Designing a minibinder against bacterial DnaK

Our target was a bacterial protein annotated as the molecular chaperone DnaK, possibly only one domain of it. Its binding site combined helical surfaces with loops, one rich in cysteine. Nothing was measured at the bench, so every structure and every change in binding here is a computed prediction.

Here is the target sequence: MPEASILATCHQRLQDELVQTHNAIAQAEASCGVVELDQSSVGRVSRIDAMQQQALGKATQARLIQRLRKLTAAINRLEANTYGECCDCGADIEAPRLNADPATPFCAECAAERER

And here is the starting binder, 94 residues long: MSEEARERFRRFLEREKRRLERYAEDGDPDSPEGKERTRKVYYRIDPYAWDVIDSDPDLDDEIKDAIERLIDAAKEGDAEAALEIIEELLELLA

In silico complex, binder last:
């Protein structure tokens, strides 16, 4: 059973990351345009680097949206006093997993099975 | 790819259906305990539902609407509505 101070800490971490994730999504939307770097630019940046950064930007935007959903769901579980239960098997999620990612919905065993 | 996520979601729905049906054999779904068992569908569904939604950009609006209705029914602890919608989803996901 998680102690009240541990739950309060996780709640604060989730809220802080929720705000940060919202801000990052807003920044990504504001800079949605492609940054084009021509070959005459000074430095080490090349056309290949620019294409890689553009592809990473799209992936980052999708990951931010997925992160927002996980954070919101975790906060809902915390407010309903079901936080820390694996969504698949119902067992307690290991403390190191919650410390590493307070939004994780699965214990280590169930998380590994999803990746197979 | 979306096939794996759909199968995981189907298995989740079948598990939750059996869990709720089994409780109803000897318990009262409208009791506080019964409603809490139904609310666990709401607390558990996100990783399954979003896997399907994110992996299939062409997912039918009927499925998305049914997922939303299931979430609402489970949140209220309404076992009868949740079971009806789970069966609807299992048909739509077939």

The binder leaned mostly on its second helix. There Tyr43 rested against the target's Ala80 and Thr82, Pro47 against its Pro105 and Phe106, and Trp50 against its Arg69, while binder Asp51 and Asp54 paired with target Arg114 and Arg69, respectively. From the first helix, Arg15 formed a salt bridge to target Asp88. Each trial added mutations, chosen by a script, to the best design so far, which I'll call the incumbent.

In the first trial, the binder bearing R8N, Y43K and P47K was predicted to stick to the target less well than the incumbent. It had no reliable docked position, so we cannot read its new contacts. Binder Arg8 had hydrogen-bonded to the backbone of target Arg114, while Tyr43 and Pro47 had covered uncharged target patches. Lysines may suit those patches poorly, but no single mutation can be blamed. The starting design stayed.

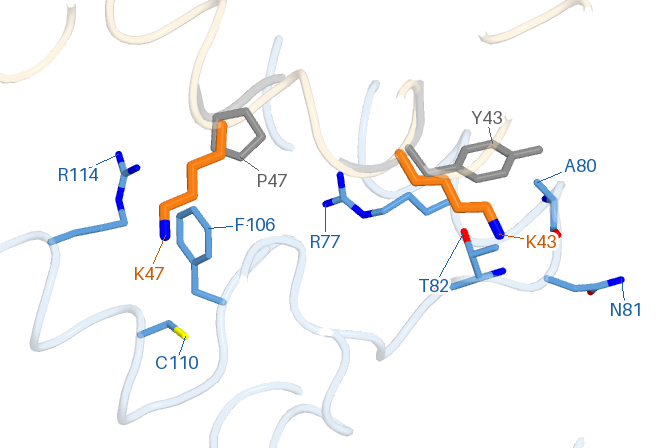
P47K and Y43K on the earlier design's pose, with old side chains gray, new ones orange, and target residues including Ala80, Thr82 and Phe106 blue. Each close-up shows one of several predicted models, with close polar atoms joined by dashes; only those that persist from model to model count as bonds in the text.

Carrying E16M and E36A, the binder in the second trial formed a far stronger predicted interaction than the incumbent, and both mutations were kept. Binder Glu16 had made no lasting contact, Glu36 had only grazed target Thr82, and neither replacement engaged the target. Yet the binder shifted. Its Arg8 reached target Glu113 and its Phe12 settled against target Asp88, while its Tyr42, Asp46 and Pro47 gave up contacts with target Asn76, Ala73 and Phe106, respectively. The benefit was probably indirect.

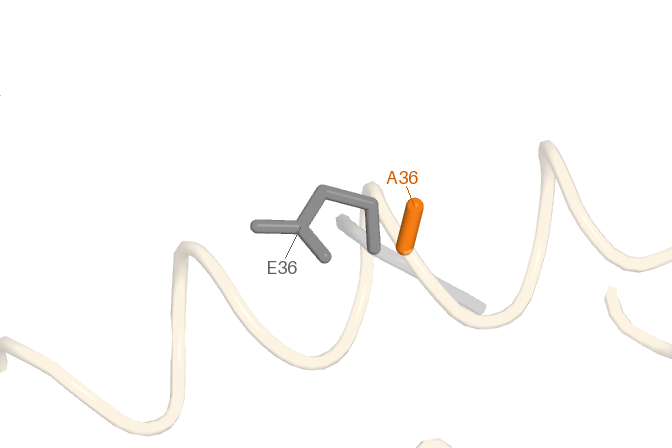
E36A, with the earlier binder laid onto the variant's pose and no target residue near enough to draw.

In the third trial, the modelled grip of the R44Q and Y48F variant neither tightened nor loosened, so the incumbent stayed. Binder Gln44 still lay against target Cys87 but lacked arginine's hydrogen bonds to the backbone of that loop. Binder Phe48 stayed against target Asp88 but lost tyrosine's packing and hydrogen bond with target Arg114. Those hydrogen bonds appeared dispensable, perhaps because water can satisfy the same groups.

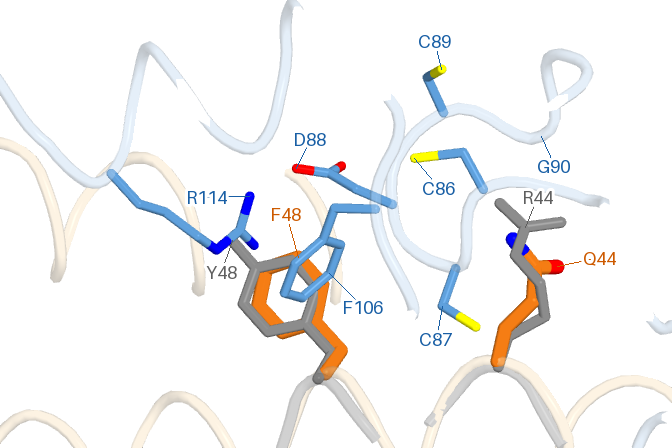
R44Q and Y48F beside target Cys87, Asp88, Phe106 and Arg114.

The fourth trial brought R22E, K40M and A49G, and this binder was predicted to stick better than the incumbent. Binder Lys40, originally paired with target Glu85, had by now no steady partner, whereas Met40 nestled against target Thr82. Methionine's flexible, nonpolar chain suits threonine's methyl group, which makes this a plausible source of the gain. Binder positions 22 and 49 made no lasting contact before or after, but may have contributed indirectly. All three mutations went forward.

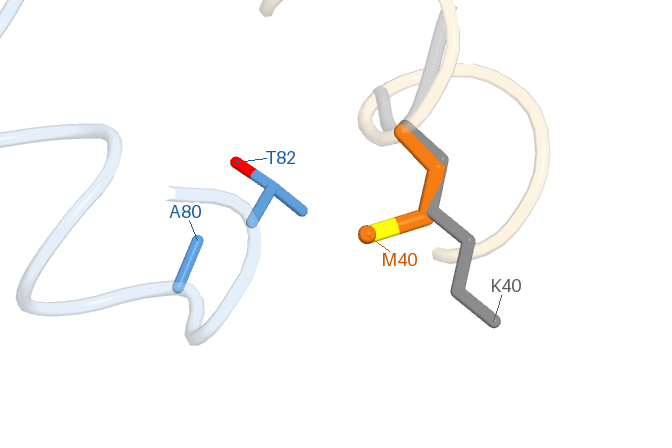
K40M beside target Ala80 and Thr82.

With R8Y and Y48M, the fifth trial gave a weaker computed interaction than the incumbent's, and was set aside. Binder Tyr8 kept arginine's contact with target Glu113 and added packing and a hydrogen bond at target Asp88. Binder Met48 touched target Asp88, Arg114 and now Phe106, but lacked tyrosine's hydrogen bond, and binder Arg44 lost its backbone bonds. Since phenylalanine had been tolerated at position 48, losing the ring may have mattered, though R8Y could equally be responsible.

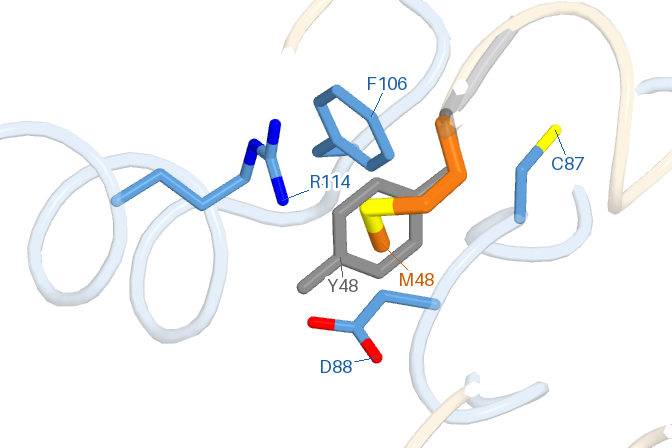
Y48M among target Cys87, Asp88, Phe106 and Arg114.

In the sixth trial, Y23R and E91R left the predicted grip about where it was, and neither was kept. Neither binder position engaged the target, before or after. Elsewhere, binder Arg44 exchanged its hydrogen bonds to the backbone of target Cys87 and Asp88 for a salt bridge with target Glu85, apparently an even trade.

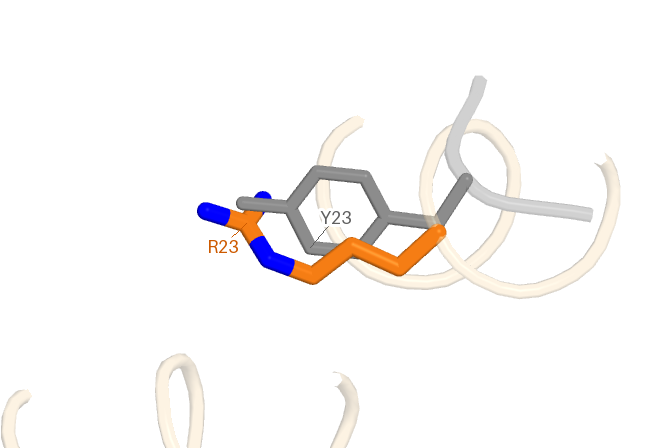
Y23R, with no target residue near enough to draw.

The binder bearing R8Y and Y43E, in the seventh trial, was predicted to stick far worse than the incumbent, and was dropped. No dependable binding arrangement emerged. The ring of binder Tyr43 had been lying across target Asn76, Arg77 and Ala80, and glutamate, despite that nearby arginine, offers no such broad surface. Tyr8 had allowed docking in the fifth trial, so suspicion fell mainly on Y43E, although it was not tested alone.

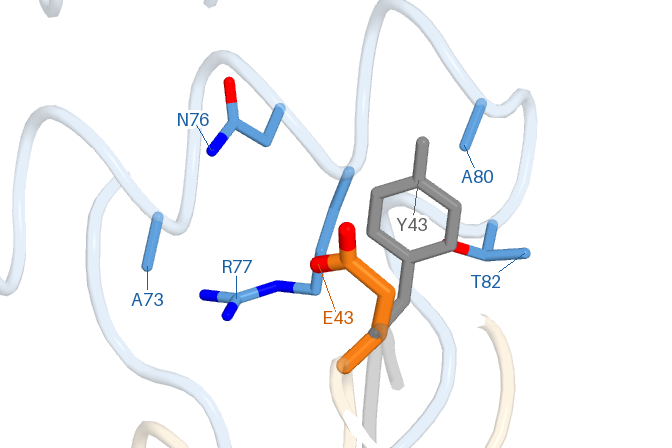
Y43E beside target Asn76, Arg77, Ala80 and Thr82.

Carrying R18A, Y48F and S55N, the eighth trial's binder roughly matched the incumbent in computed strength and did not replace it. Binder positions 18 and 55 had no steady partners in either form. Binder Phe48 kept the packing against target Asp88 and Arg114 without the hydrogen bond, and binder Arg44 again turned to target Glu85. Once more, the tyrosine hydroxyl seemed optional.

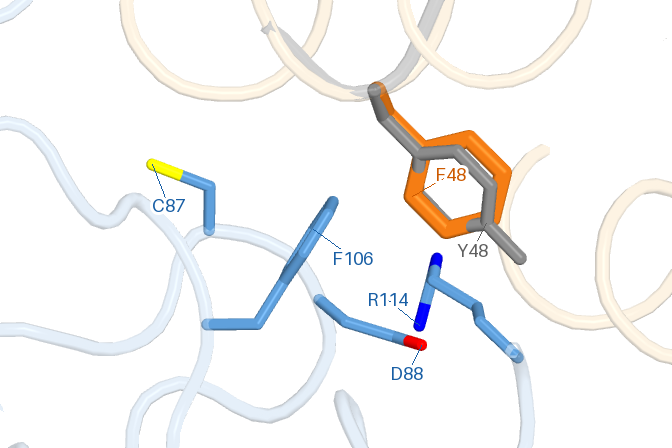
Y48F among target Cys87, Asp88, Phe106 and Arg114.

In the ninth trial, the predicted hold of the F9L and E14L variant was neither firmer nor looser, and the incumbent remained. These positions on the binder's first helix stayed clear of lasting target contact. Binder Tyr48 picked up target Phe106 while binder Arg44 released the target backbone, with no evident net effect.

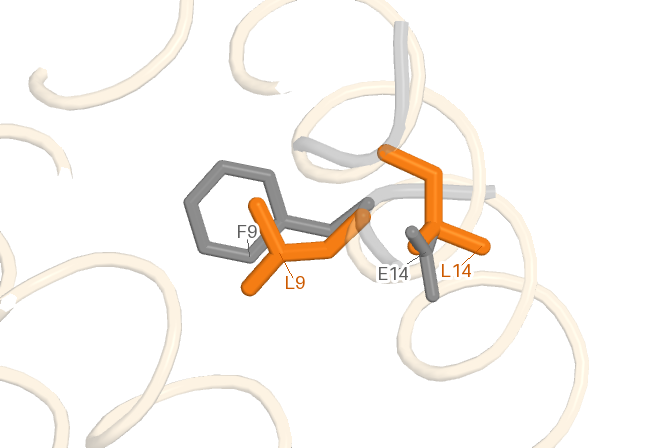
F9L and E14L, with no target residue close enough to show.

The tenth trial combined F12W, R44M and P47Y, giving a binder expected to stick far less well than the incumbent, so it was discarded. Binder Trp12 stayed on target Asp88 and gained a hydrogen bond to the backbone of target Cys87, while binder Met44 retained only arginine's packing. Binder Pro47 had touched target Cys87 and Pro105, whereas Tyr47 spread over target Lys70, Ala73, Pro105 and Phe106, and binder Asp51 lost touch with Phe106. The contacts do not readily explain so large a loss. Perhaps the bulkier rings disturbed a close fit.

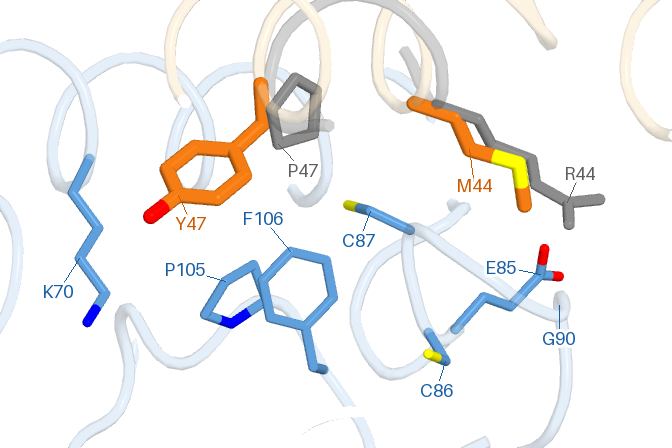
P47Y and R44M near target Lys70, Cys87, Pro105 and Phe106.

With F12Y and Y48F, the eleventh trial produced a modelled interaction on a par with the incumbent's, and neither mutation was retained. Both new rings still rested on target Asp88. Binder Tyr12 added a hydrogen bond to the backbone of target Cys87, while binder Phe48 let go of target Arg114. Binder Arg8 left target Glu113, and binder Arg44 switched to target Glu85. These gains and losses either cancelled or mattered little.

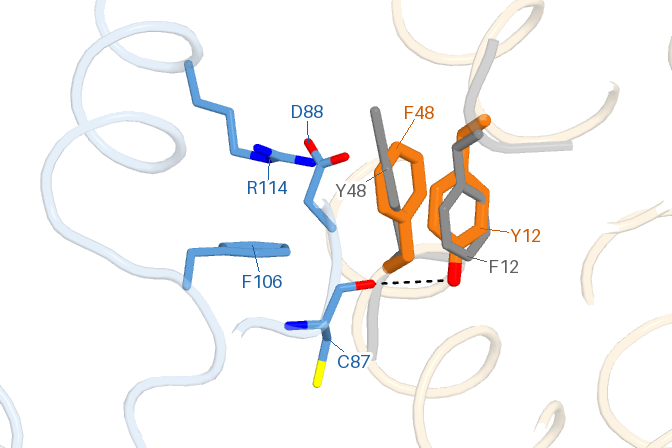
Y48F and F12Y beside target Cys87, Asp88, Phe106 and Arg114.

In the twelfth trial, S55N and I63V left the computed grip essentially unchanged, and the incumbent stood. These positions, on the binder's second and third helices, had no lasting target contact before or after, and the interface kept its contacts.

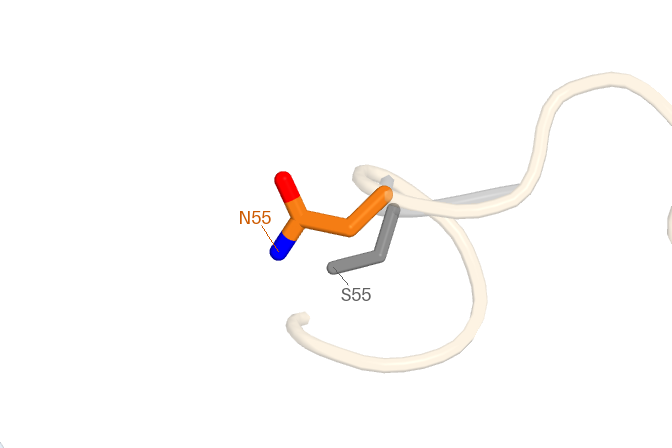
S55N, with no target residue within drawing distance.

The binder bearing Y23R and Y48F, in the thirteenth trial, was predicted to stick about as well as the incumbent, which stayed. Binder Arg23 again found no partner, and Phe48 lay against target Asp88 and Arg114 without tyrosine's hydrogen bond. Binder Arg44 turned toward target Glu85, and binder Arg8 and Met40 came off target Glu113 and Thr82, respectively. That last loss cautions us against crediting the fourth trial's gain wholly to the methionine contact.

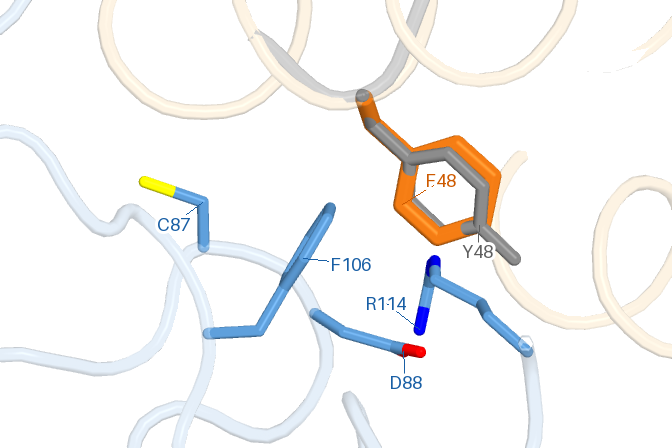
Y48F with target Cys87, Asp88, Phe106 and Arg114.

Carrying R15Q, Y48W and D54I, the fourteenth trial's binder formed a far weaker predicted interaction than the incumbent and was set aside. Binder Gln15 lost arginine's salt bridge and backbone hydrogen bond with target Asp88. Binder Ile54 still touched target Gln66 but could not pair with target Arg69. Binder Trp48 kept the packing and lost the hydrogen bond, much as phenylalanine had. The missing charge pairs were the likelier cause, although tryptophan's bulk may have contributed.

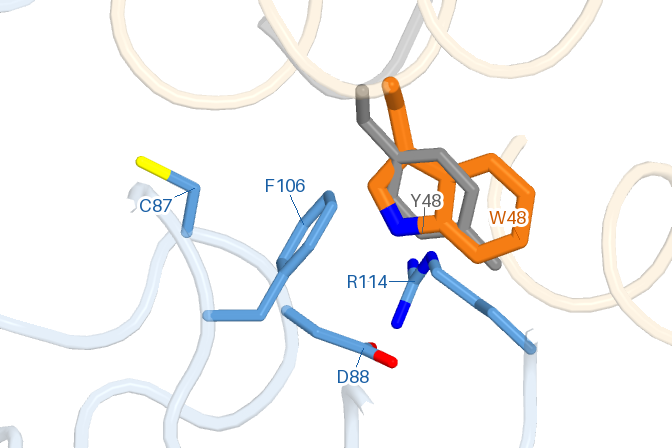
Y48W among target Cys87, Asp88, Phe106 and Arg114.

In the fifteenth trial, the modelled grip of the Y43F, D46L and W50E variant loosened greatly, and it was not kept. This binder could not be placed reliably. Binder Asp46 had only brushed target Ala73, and Phe43 preserved a ring, but W50E removed the broad aromatic face lying against target Arg69. Tryptophan suits arginine well, so that loss is a reasonable suspect, though the three mutations cannot be separated.

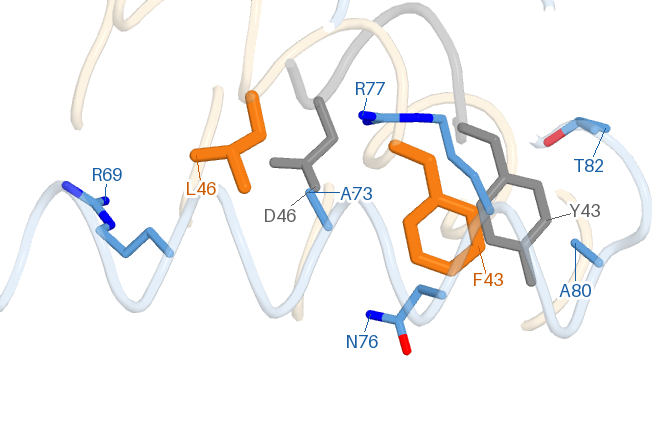
Y43F and D46L near target Arg69, Ala73, Asn76, Arg77 and Ala80.

The sixteenth trial introduced F12I, R15D and D51N, and this binder was predicted to stick far worse than the incumbent. Binder Ile12 only grazed target Cys87 and Asp88, where phenylalanine had rested against Asp88. Binder Asp15 lost arginine's hold on that same aspartate and now shared its charge. Binder Asn51 stayed against target Phe106, but the salt bridge to target Arg114 became a hydrogen bond. Again, lost charge pairing offered a plausible explanation.

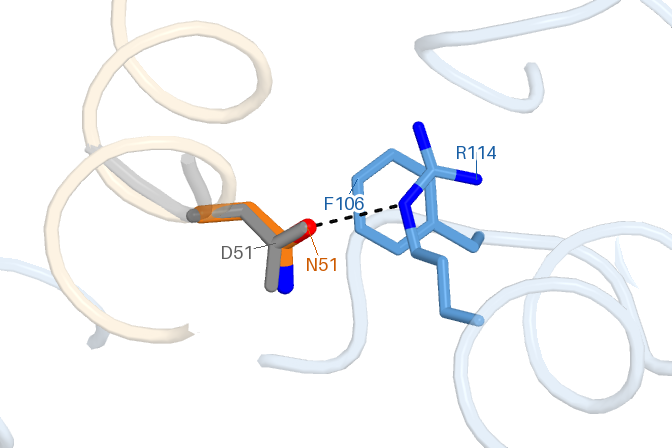
D51N beside target Phe106 and Arg114.

The best design overall was therefore the fourth trial's, carrying E16M, R22E, E36A, K40M and A49G. It was predicted to bind far better than the start, with a confidently modelled interface.

Here is its sequence: MSEEARERFRRFLERMKRRLEEYAEDGDPDSPEGKARTRMVYYRIDPYGWDVIDSDPDLDDEIKDAIERLIDAAKEGDAEAALEIIEELLELLA

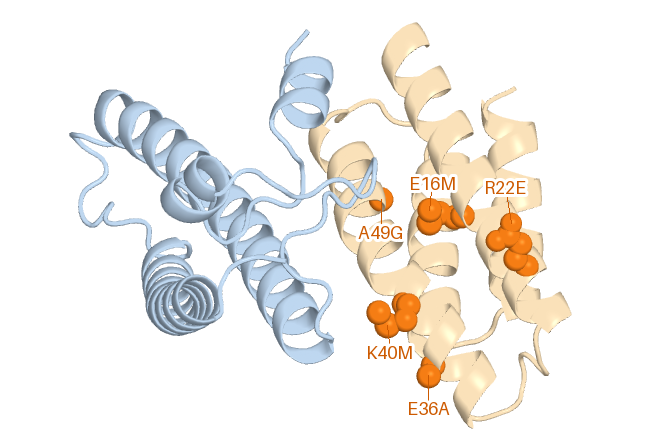
The whole final complex, with the target pale blue, the binder pale orange, and side chains that differ from the start as orange spheres.

So what does this target want from a binder? The predictions favor complementary charges, with binder Arg15 facing target Asp88, and binder Asp51 and Asp54 facing target Arg114 and Arg69. They also favor aromatic surfaces, with the binder's Tyr43 on the target helix around Arg77, its Trp50 on target Arg69, and phenylalanine or tyrosine at its positions 12 and 48, beside target Asp88. A compact proline at binder position 47 appears to suit target Cys87 and Pro105, and methionine at 40 may help beside target Thr82. Binder position 44 accepted arginine or glutamine, and its backbone hydrogen bonds seemed negotiable.

The predictions argue against removing those complementary charges, putting charge at binder positions 43, 47 or 50, or crowding position 47, though each warning rests on mutations made in combination. They also favor keeping Met16 and Ala36 in the binder, since the largest predicted gain came from that pair, with neither making steady contact with the target.